Client: The target is a DUF1918 domain-containing protein from Streptomyces, possibly just one domain of it. What is the site like?

Consultant: It spans strands in the middle of the chain, parts of helices and loops, and the arginine-rich C-terminal tail.

Client: Here is the target sequence: MKRVERGDYVVDEATRQRMPPEPAWVGRVQTVLDAGQVRLVTPHGAEWTARVENLTEAEASQRAAYDAAVPHRVGARR

And here is the starting design, a 71-residue minibinder: SVAVDRAFVETVRAAYRFIARALRRGAGRPGTLRSAYDYMVGIAEELERSSPDPAIRREARELLRLFRALR

The predicted pose of the binder on its target:
């Protein structure tokens, strides 16, 4: 069983869509819940609940894309 | 800077795709979706108002129309 901790970057494979084709959601673990669930968060602050069994580790490029999407990082350069 | 503005446009676009999918699926926590919605609309409005690049202003306007359609 995959272990997850708050702050981990993960892909929720249950959100992957074939029709129409859409990539699975990438999130960071906000809270580990009971019953094999976690609360995930987007760079934009939206949250959803996922099952640990559906999570895979985000790749380095997915982590970088996540961090680049955080609005405060871009705005800090103005 | 135009490069910074480009990054903001792509951020807003990715957020739109997420929020739209979450609403279609009835997923996501409603309060956090509303907060994300409001935040991204604010960024797009600023880009439309103040970006020196007319292509970026046009893209921001398009994103605002897309967000408005979600309501």
């Amino acid at each position: 069983m995959k272990r997850v901790e708050r702050g981990d970057y993960v892909v929720d494979e249950a959100t992957r869509q074939r029709m129409p084709p859409e990539p699975a959601w990438v999130g960071r673990v906000q809270t580990v819940l009971d019953a094999g669930q976690v609360r995930l968060v987007t760079p934009h602050g939206a949250e959803w609940t996922a099952r640990v069994e559906n999570l895979t580790e985000a790749e380095a490029s997915q982590r970088a894309a996540y961090d680049a999407a955080v609005p405060h990082r871009v705005g800090a350069r103005r | 800077s135009v490069a910074v503005d480009r990054a903001f446009v792509e951020t807003v676009r990715a957020a739109y795709r997420f929020i739209a999918r979450a609403l279609r699926r009835g997923a996501g926590r409603p309060g956090t979706l509303r907060s994300a919605y409001d935040y991204m609309v604010g960024i797009a409005e600023e880009l439309e108002r103040s970006s020196p690049d007319p292509a970026i202003r046009r893209e921001a306007r398009e994103l605002l129309r897309l967000f408005r359609a979600l309501r």

Consultant: Every structure and binding effect we discuss is computed, not measured.

Client: The first step is T32S, in the binder's second helix. What happens?

Consultant: T32S is predicted to stabilize the complex greatly, and it becomes the running best. The starting design cannot be placed reliably on the target. With Ser32 it can: the serine rests against the target's strand residues Ala46 and Glu47 and hydrogen-bonds to the Glu47 backbone. Serine keeps threonine's hydroxyl without its methyl, which may suit a close approach to the strand.

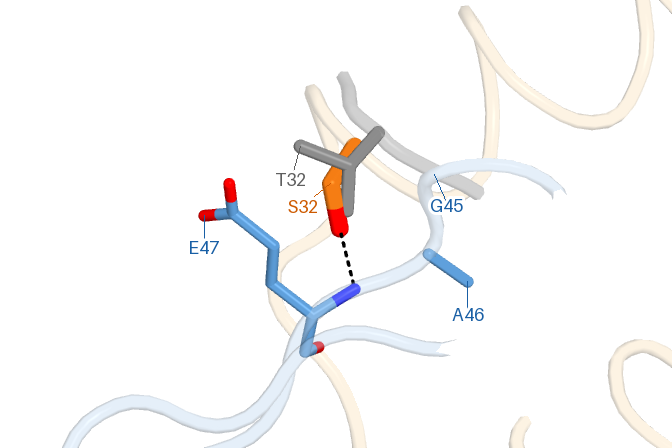
T32S beside target Gly45, Ala46 and Glu47, with the old side chain gray, the new one orange and the target's residues blue. Each close-up shows one of several predicted models, with close polar atoms joined by dashes; the discussion ignores those that don't recur across predictions.

Client: What about F8A, in the first helix?

Consultant: Predicted affinity is lower, so Phe8 stays. Its ring lies against target Pro71, Val74 and Arg77, whereas alanine keeps no lasting contact. Other contacts go too, including the salt bridge from binder Glu46 to target Arg77. This patch probably needs a broad side chain to cover it.

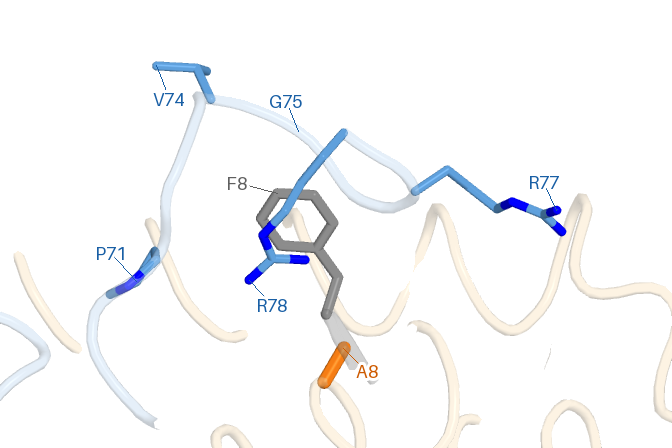
F8A with target Pro71, Val74, Gly75, Arg77 and Arg78.

Client: And R21Q, further along that helix?

Consultant: This edit is expected to help and is carried forward. Arg21 forms a salt bridge with target Glu22, touches Trp25 and hydrogen-bonds to the backbones of Thr15 and Pro23. Gln21 trades all that for a hydrogen bond to target Trp25, and binder Arg25 now settles against the same tryptophan. The shorter side chain may leave its neighbor room, so giving up a salt bridge need not be a loss.

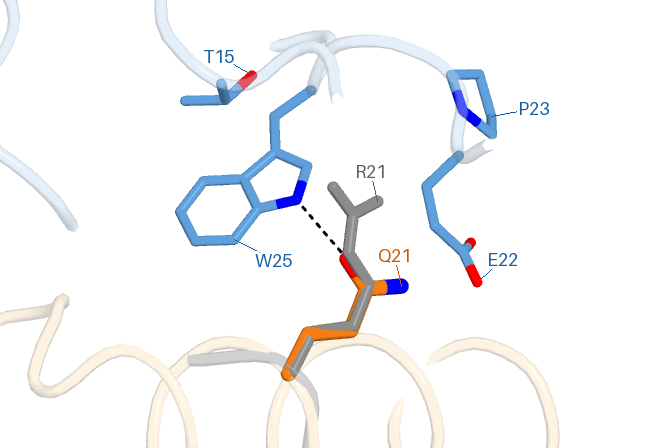
R21Q with target Thr15, Glu22, Pro23 and Trp25.

Client: How does D5P fare, near the start of the first helix?

Consultant: It is predicted to destabilize the complex severely and is dropped. Asp5 forms a salt bridge with target Arg77, while proline has no stable partner. Binder Val4, Glu46 and Leu47 also lose hold of that arginine. Proline's rigid ring and missing amide hydrogen may distort this end of the helix.

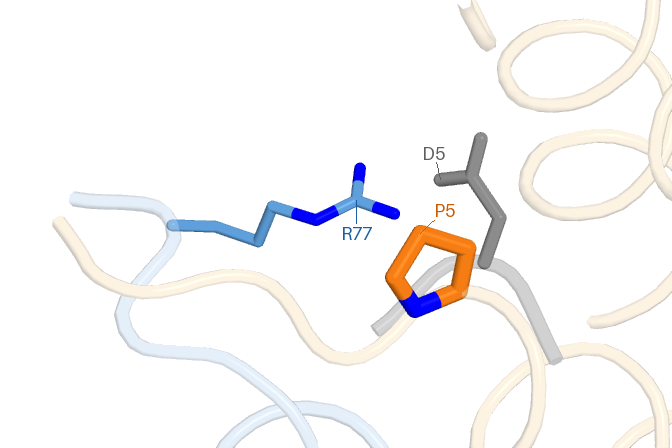
D5P with target Arg77.

Client: What about D5K at the same position?

Consultant: Predicted affinity is far lower, and Asp5 remains. In place of the salt-bridged arrangement, there is no dependable placement of the binder at all. A plausible cause is repulsion between lysine and target Arg77.

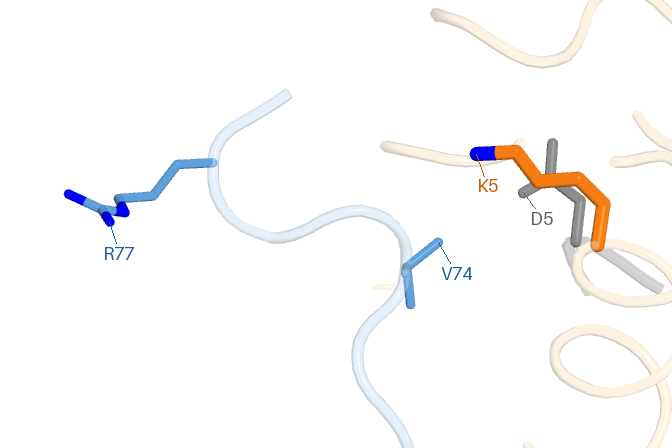
D5K with target Val74 and Arg77.

Client: What does S1Y do, in the loop at the binder's N-terminus?

Consultant: S1Y is expected to hurt a great deal, so it is left behind. Ser1 only grazes target Arg78, and tyrosine finds nothing to hold. Binder Thr11 gains contact with target Pro71, but binder Val4 leaves Gly75 and Arg77, and binder Phe8 leaves Val74. The bulky ring seems to disturb how the target's tail lies on the first helix.

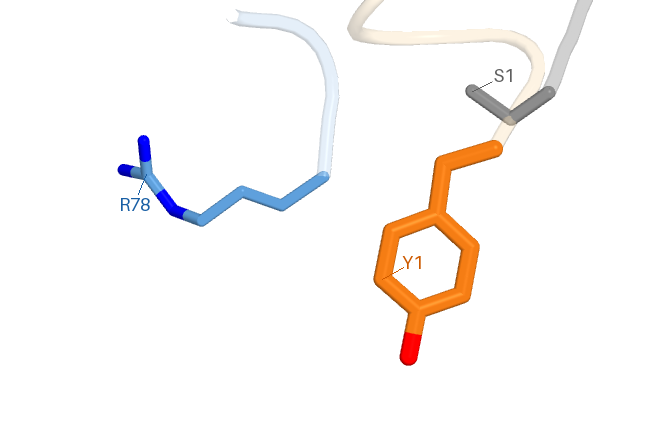
S1Y with target Arg78.

Client: And A14S, in the middle of the first helix?

Consultant: Predicted affinity is higher, and the edit joins the running best. Ala14 has no consistent contact, while the serine hydroxyl hydrogen-bonds to target His44. Nearby, binder Ala15 gains a backbone hydrogen bond to His44, and binder Thr11 bonds to the backbone of target Ala69. Contacts with the tail shift and some are lost, but the added polar bonds appear to outweigh that.

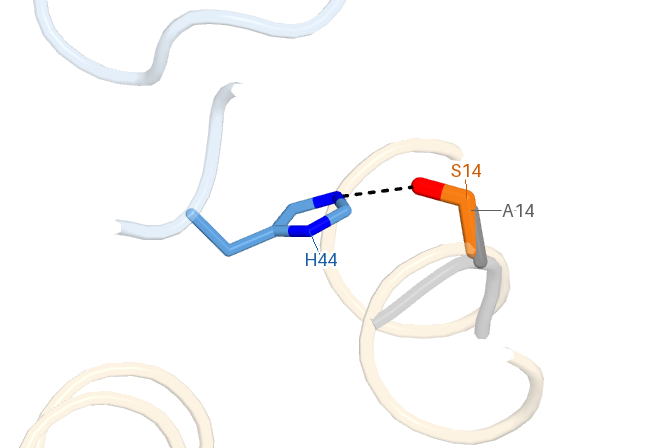
A14S with target His44.

Client: What comes of S35R, in the second helix?

Consultant: It is predicted to stabilize the complex and is kept. Ser35 does not engage the target, and Arg35 just brushes target Glu47. Binder Phe8 also regains target Arg77 while losing Gly75. A positive charge near the glutamate could be favorable, but so light a contact does not really explain the gain.

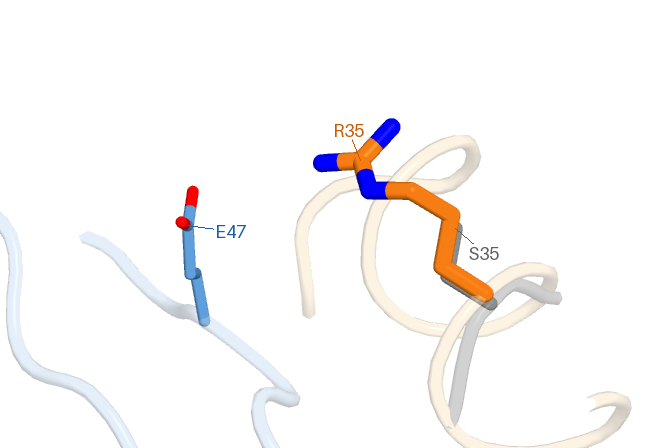
S35R with target Glu47.

Client: Back in the first helix, what about A7L?

Consultant: A7L is expected to hurt, so alanine stays. Both side chains sit against target Val74. With leucine, however, binder Asp5 and Phe8 lose target Arg77, and binder Thr11 loses its backbone hydrogen bond to target His44. The extra bulk may push the surfaces apart where a methyl already fits.

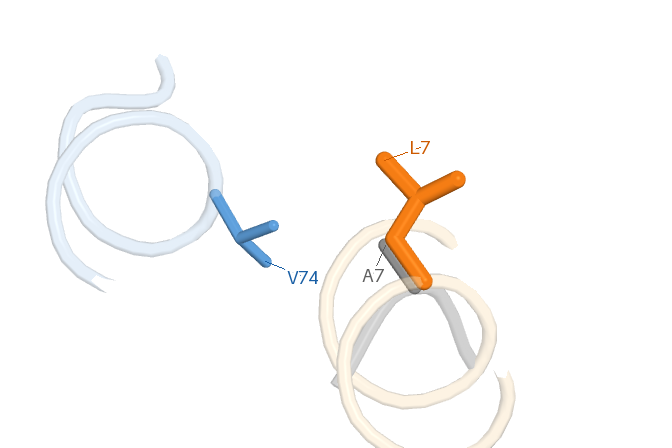
A7L with target Val74.

Client: How does D5A compare with the running best?

Consultant: Predicted affinity is essentially unchanged, and the edit is not adopted. Alanine gives up the salt bridge to target Arg77, and binder Phe8 and Ser50 lose that arginine too, while binder Thr11 gains packing against target Ala69. So the bridge looks dispensable, at least in this design. The proline and lysine results probably reflect what those residues bring, backbone strain and positive charge, more than the loss of aspartate.

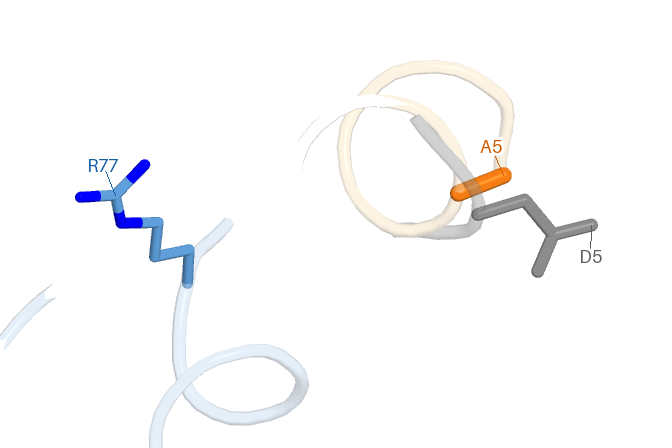
D5A with target Arg77.

Client: What happens with I43R, in the second helix?

Consultant: This step is predicted to destabilize the complex strongly and is discarded. Ile43 makes a nonpolar contact with target Pro71, whereas arginine merely skims His72. Binder Asp5 and Phe8 part from target Arg77, and the bond between binder Thr11 and target His44 goes. A long, charged side chain is likely a poor match for the proline's hydrophobic ring.

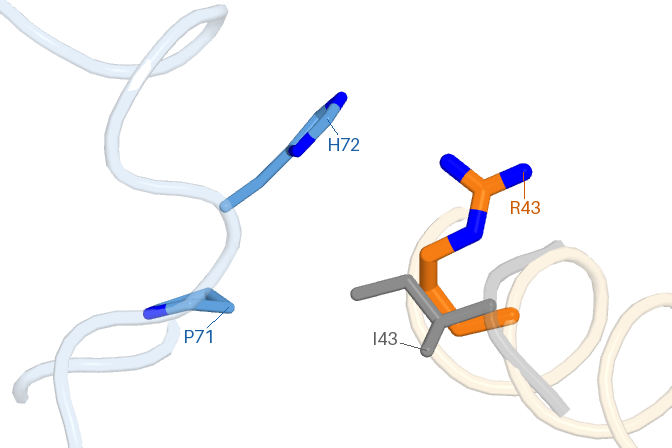
I43R with target Pro71 and His72.

Client: And F8Y, in the first helix?

Consultant: It is expected neither to help nor to hurt, so Phe8 is retained. Tyrosine keeps the ring's contacts with target Pro71, Val74 and Arg77 and adds a hydrogen bond to the Gly75 backbone. Set beside F8A, this suggests the ring is what matters. The new bond may only repay the cost of taking the hydroxyl out of water.

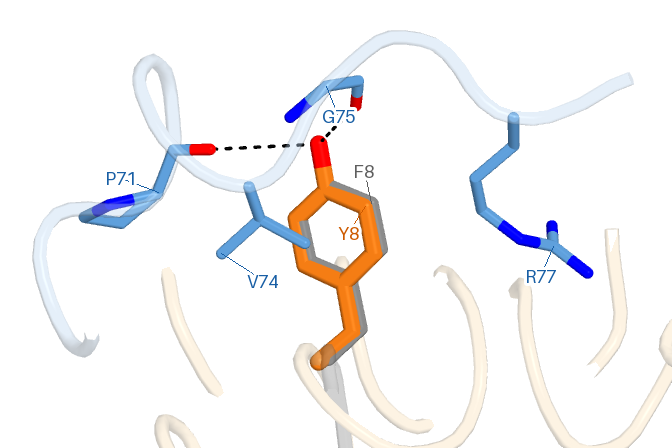
F8Y with target Pro71, Val74, Gly75 and Arg77.

Client: S32T restores the original residue in the second helix. What follows?

Consultant: Predicted affinity is much lower, and Ser32 stays. Threonine makes the same contacts with target Ala46 and Glu47, including the hydrogen bond to the backbone, though binder Thr11 loses its bond to target His44. That hardly accounts for so large a drop. Still, both directions of the swap favor serine, perhaps because the extra methyl alters how the helix seats.

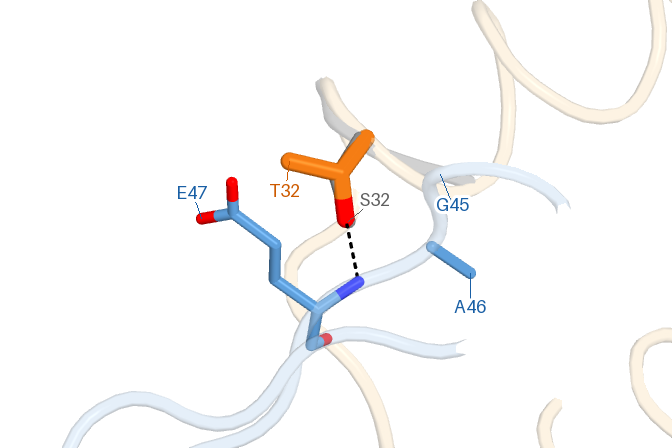
S32T with target Gly45, Ala46 and Glu47.

Client: What about R25H, toward the end of the first helix?

Consultant: R25H is expected to hurt badly and is not kept. Binder Arg25 lies along target Gln17 and Trp25 and hydrogen-bonds to Gln17 and the Thr15 backbone. With histidine, the binder's position becomes uncertain altogether. Being shorter and mostly neutral, histidine probably cannot match arginine's reach and hydrogen bonding.

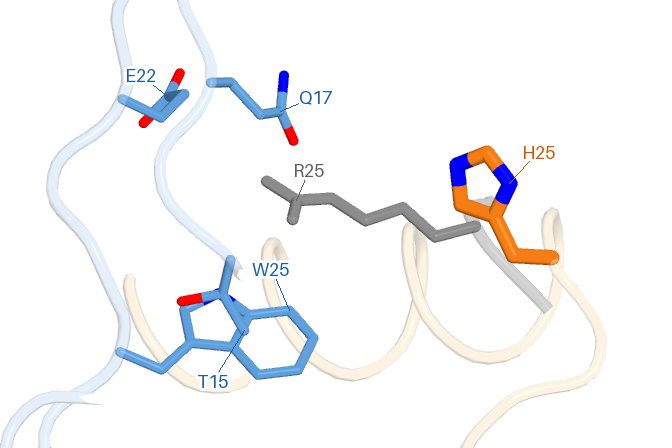
R25H with target Thr15, Gln17, Glu22 and Trp25.

Client: And T11A, in the same helix?

Consultant: The edit is predicted to destabilize the complex, so Thr11 remains. Threonine bonds through its own backbone to target His44 and also hydrogen-bonds to the backbone of target Ala69. Alanine has only glancing contact with either, and binder Ala36 loses His44 as well. The hydroxyl likely helps hold the helix in register.

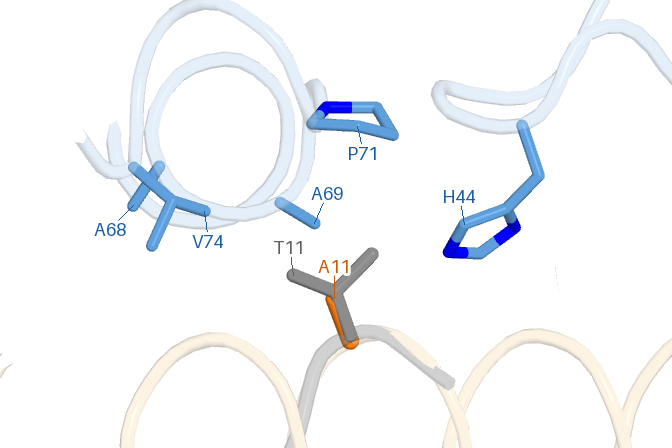
T11A with target His44, Ala68, Ala69, Pro71 and Val74.

Client: What does E46Q do, in the second helix?

Consultant: Predicted affinity stays about level, and the running best stands. Binder Glu46 pairs with target Arg77, while neutral glutamine has no persistent contact. Binder Asp5, Phe8 and Ser50 also let go of the arginine, and Phe8 picks up target Gly75. As with D5A, a salt bridge to this tail seems to be worth little, possibly because the tail is flexible and exposed to water.

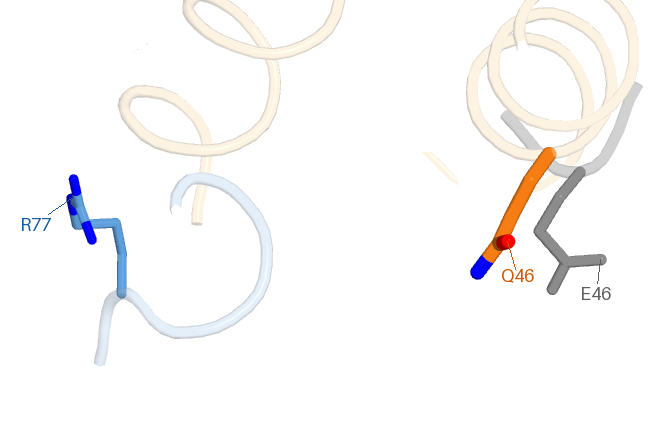
E46Q with target Arg77.

Client: Which design is best overall?

Consultant: The one carrying A14S/R21Q/T32S/S35R. Its predicted affinity is far higher than the starting design's, and its interface is modelled with confidence.

Its sequence is: SVAVDRAFVETVRSAYRFIAQALRRGAGRPGSLRRAYDYMVGIAEELERSSPDPAIRREARELLRLFRALR

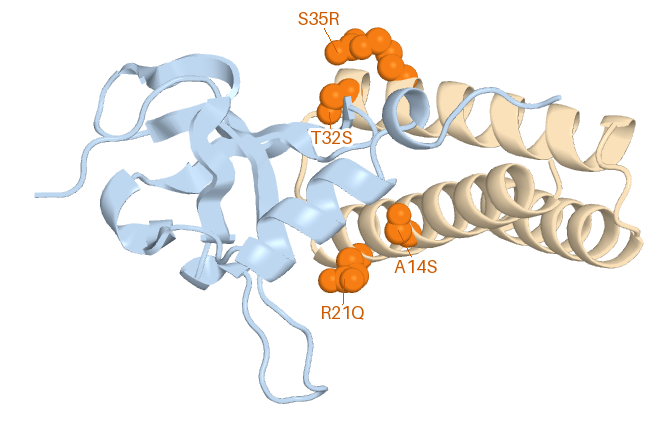
The whole final complex, with the target pale blue, the binder pale orange and the side chains that differ from the start as orange spheres.

Client: So what does this target want from a binder?

Consultant: At the center of the site, the predictions favor small hydroxyl side chains on the binder: Ser32 against target Ala46 and Glu47, Ser14 bonded to target His44, and Thr11 linking His44 with target Ala69. Around target Trp25, they favor a neutral amide at binder position 21 and arginine's long reach at 25. Arginine is also preferred to serine at 35, for less clear reasons.

Over target Pro71 and Val74, they favor nonpolar side chains of fitting size: an aromatic ring at binder position 8, isoleucine at 43 and a small alanine at 7. Binder Phe18 covers target Trp25, Thr42, Ala46 and Trp48, and binder Arg29 pairs with target Glu47, though no step tests either.

The salt bridges from binder Asp5 and Glu46 to target Arg77 each appear optional. What the predictions disfavor in the binder is proline or lysine at 5, added bulk at 1, 7 or 32, arginine at 43, histidine at 25, and trimming Phe8 or Thr11 to alanine.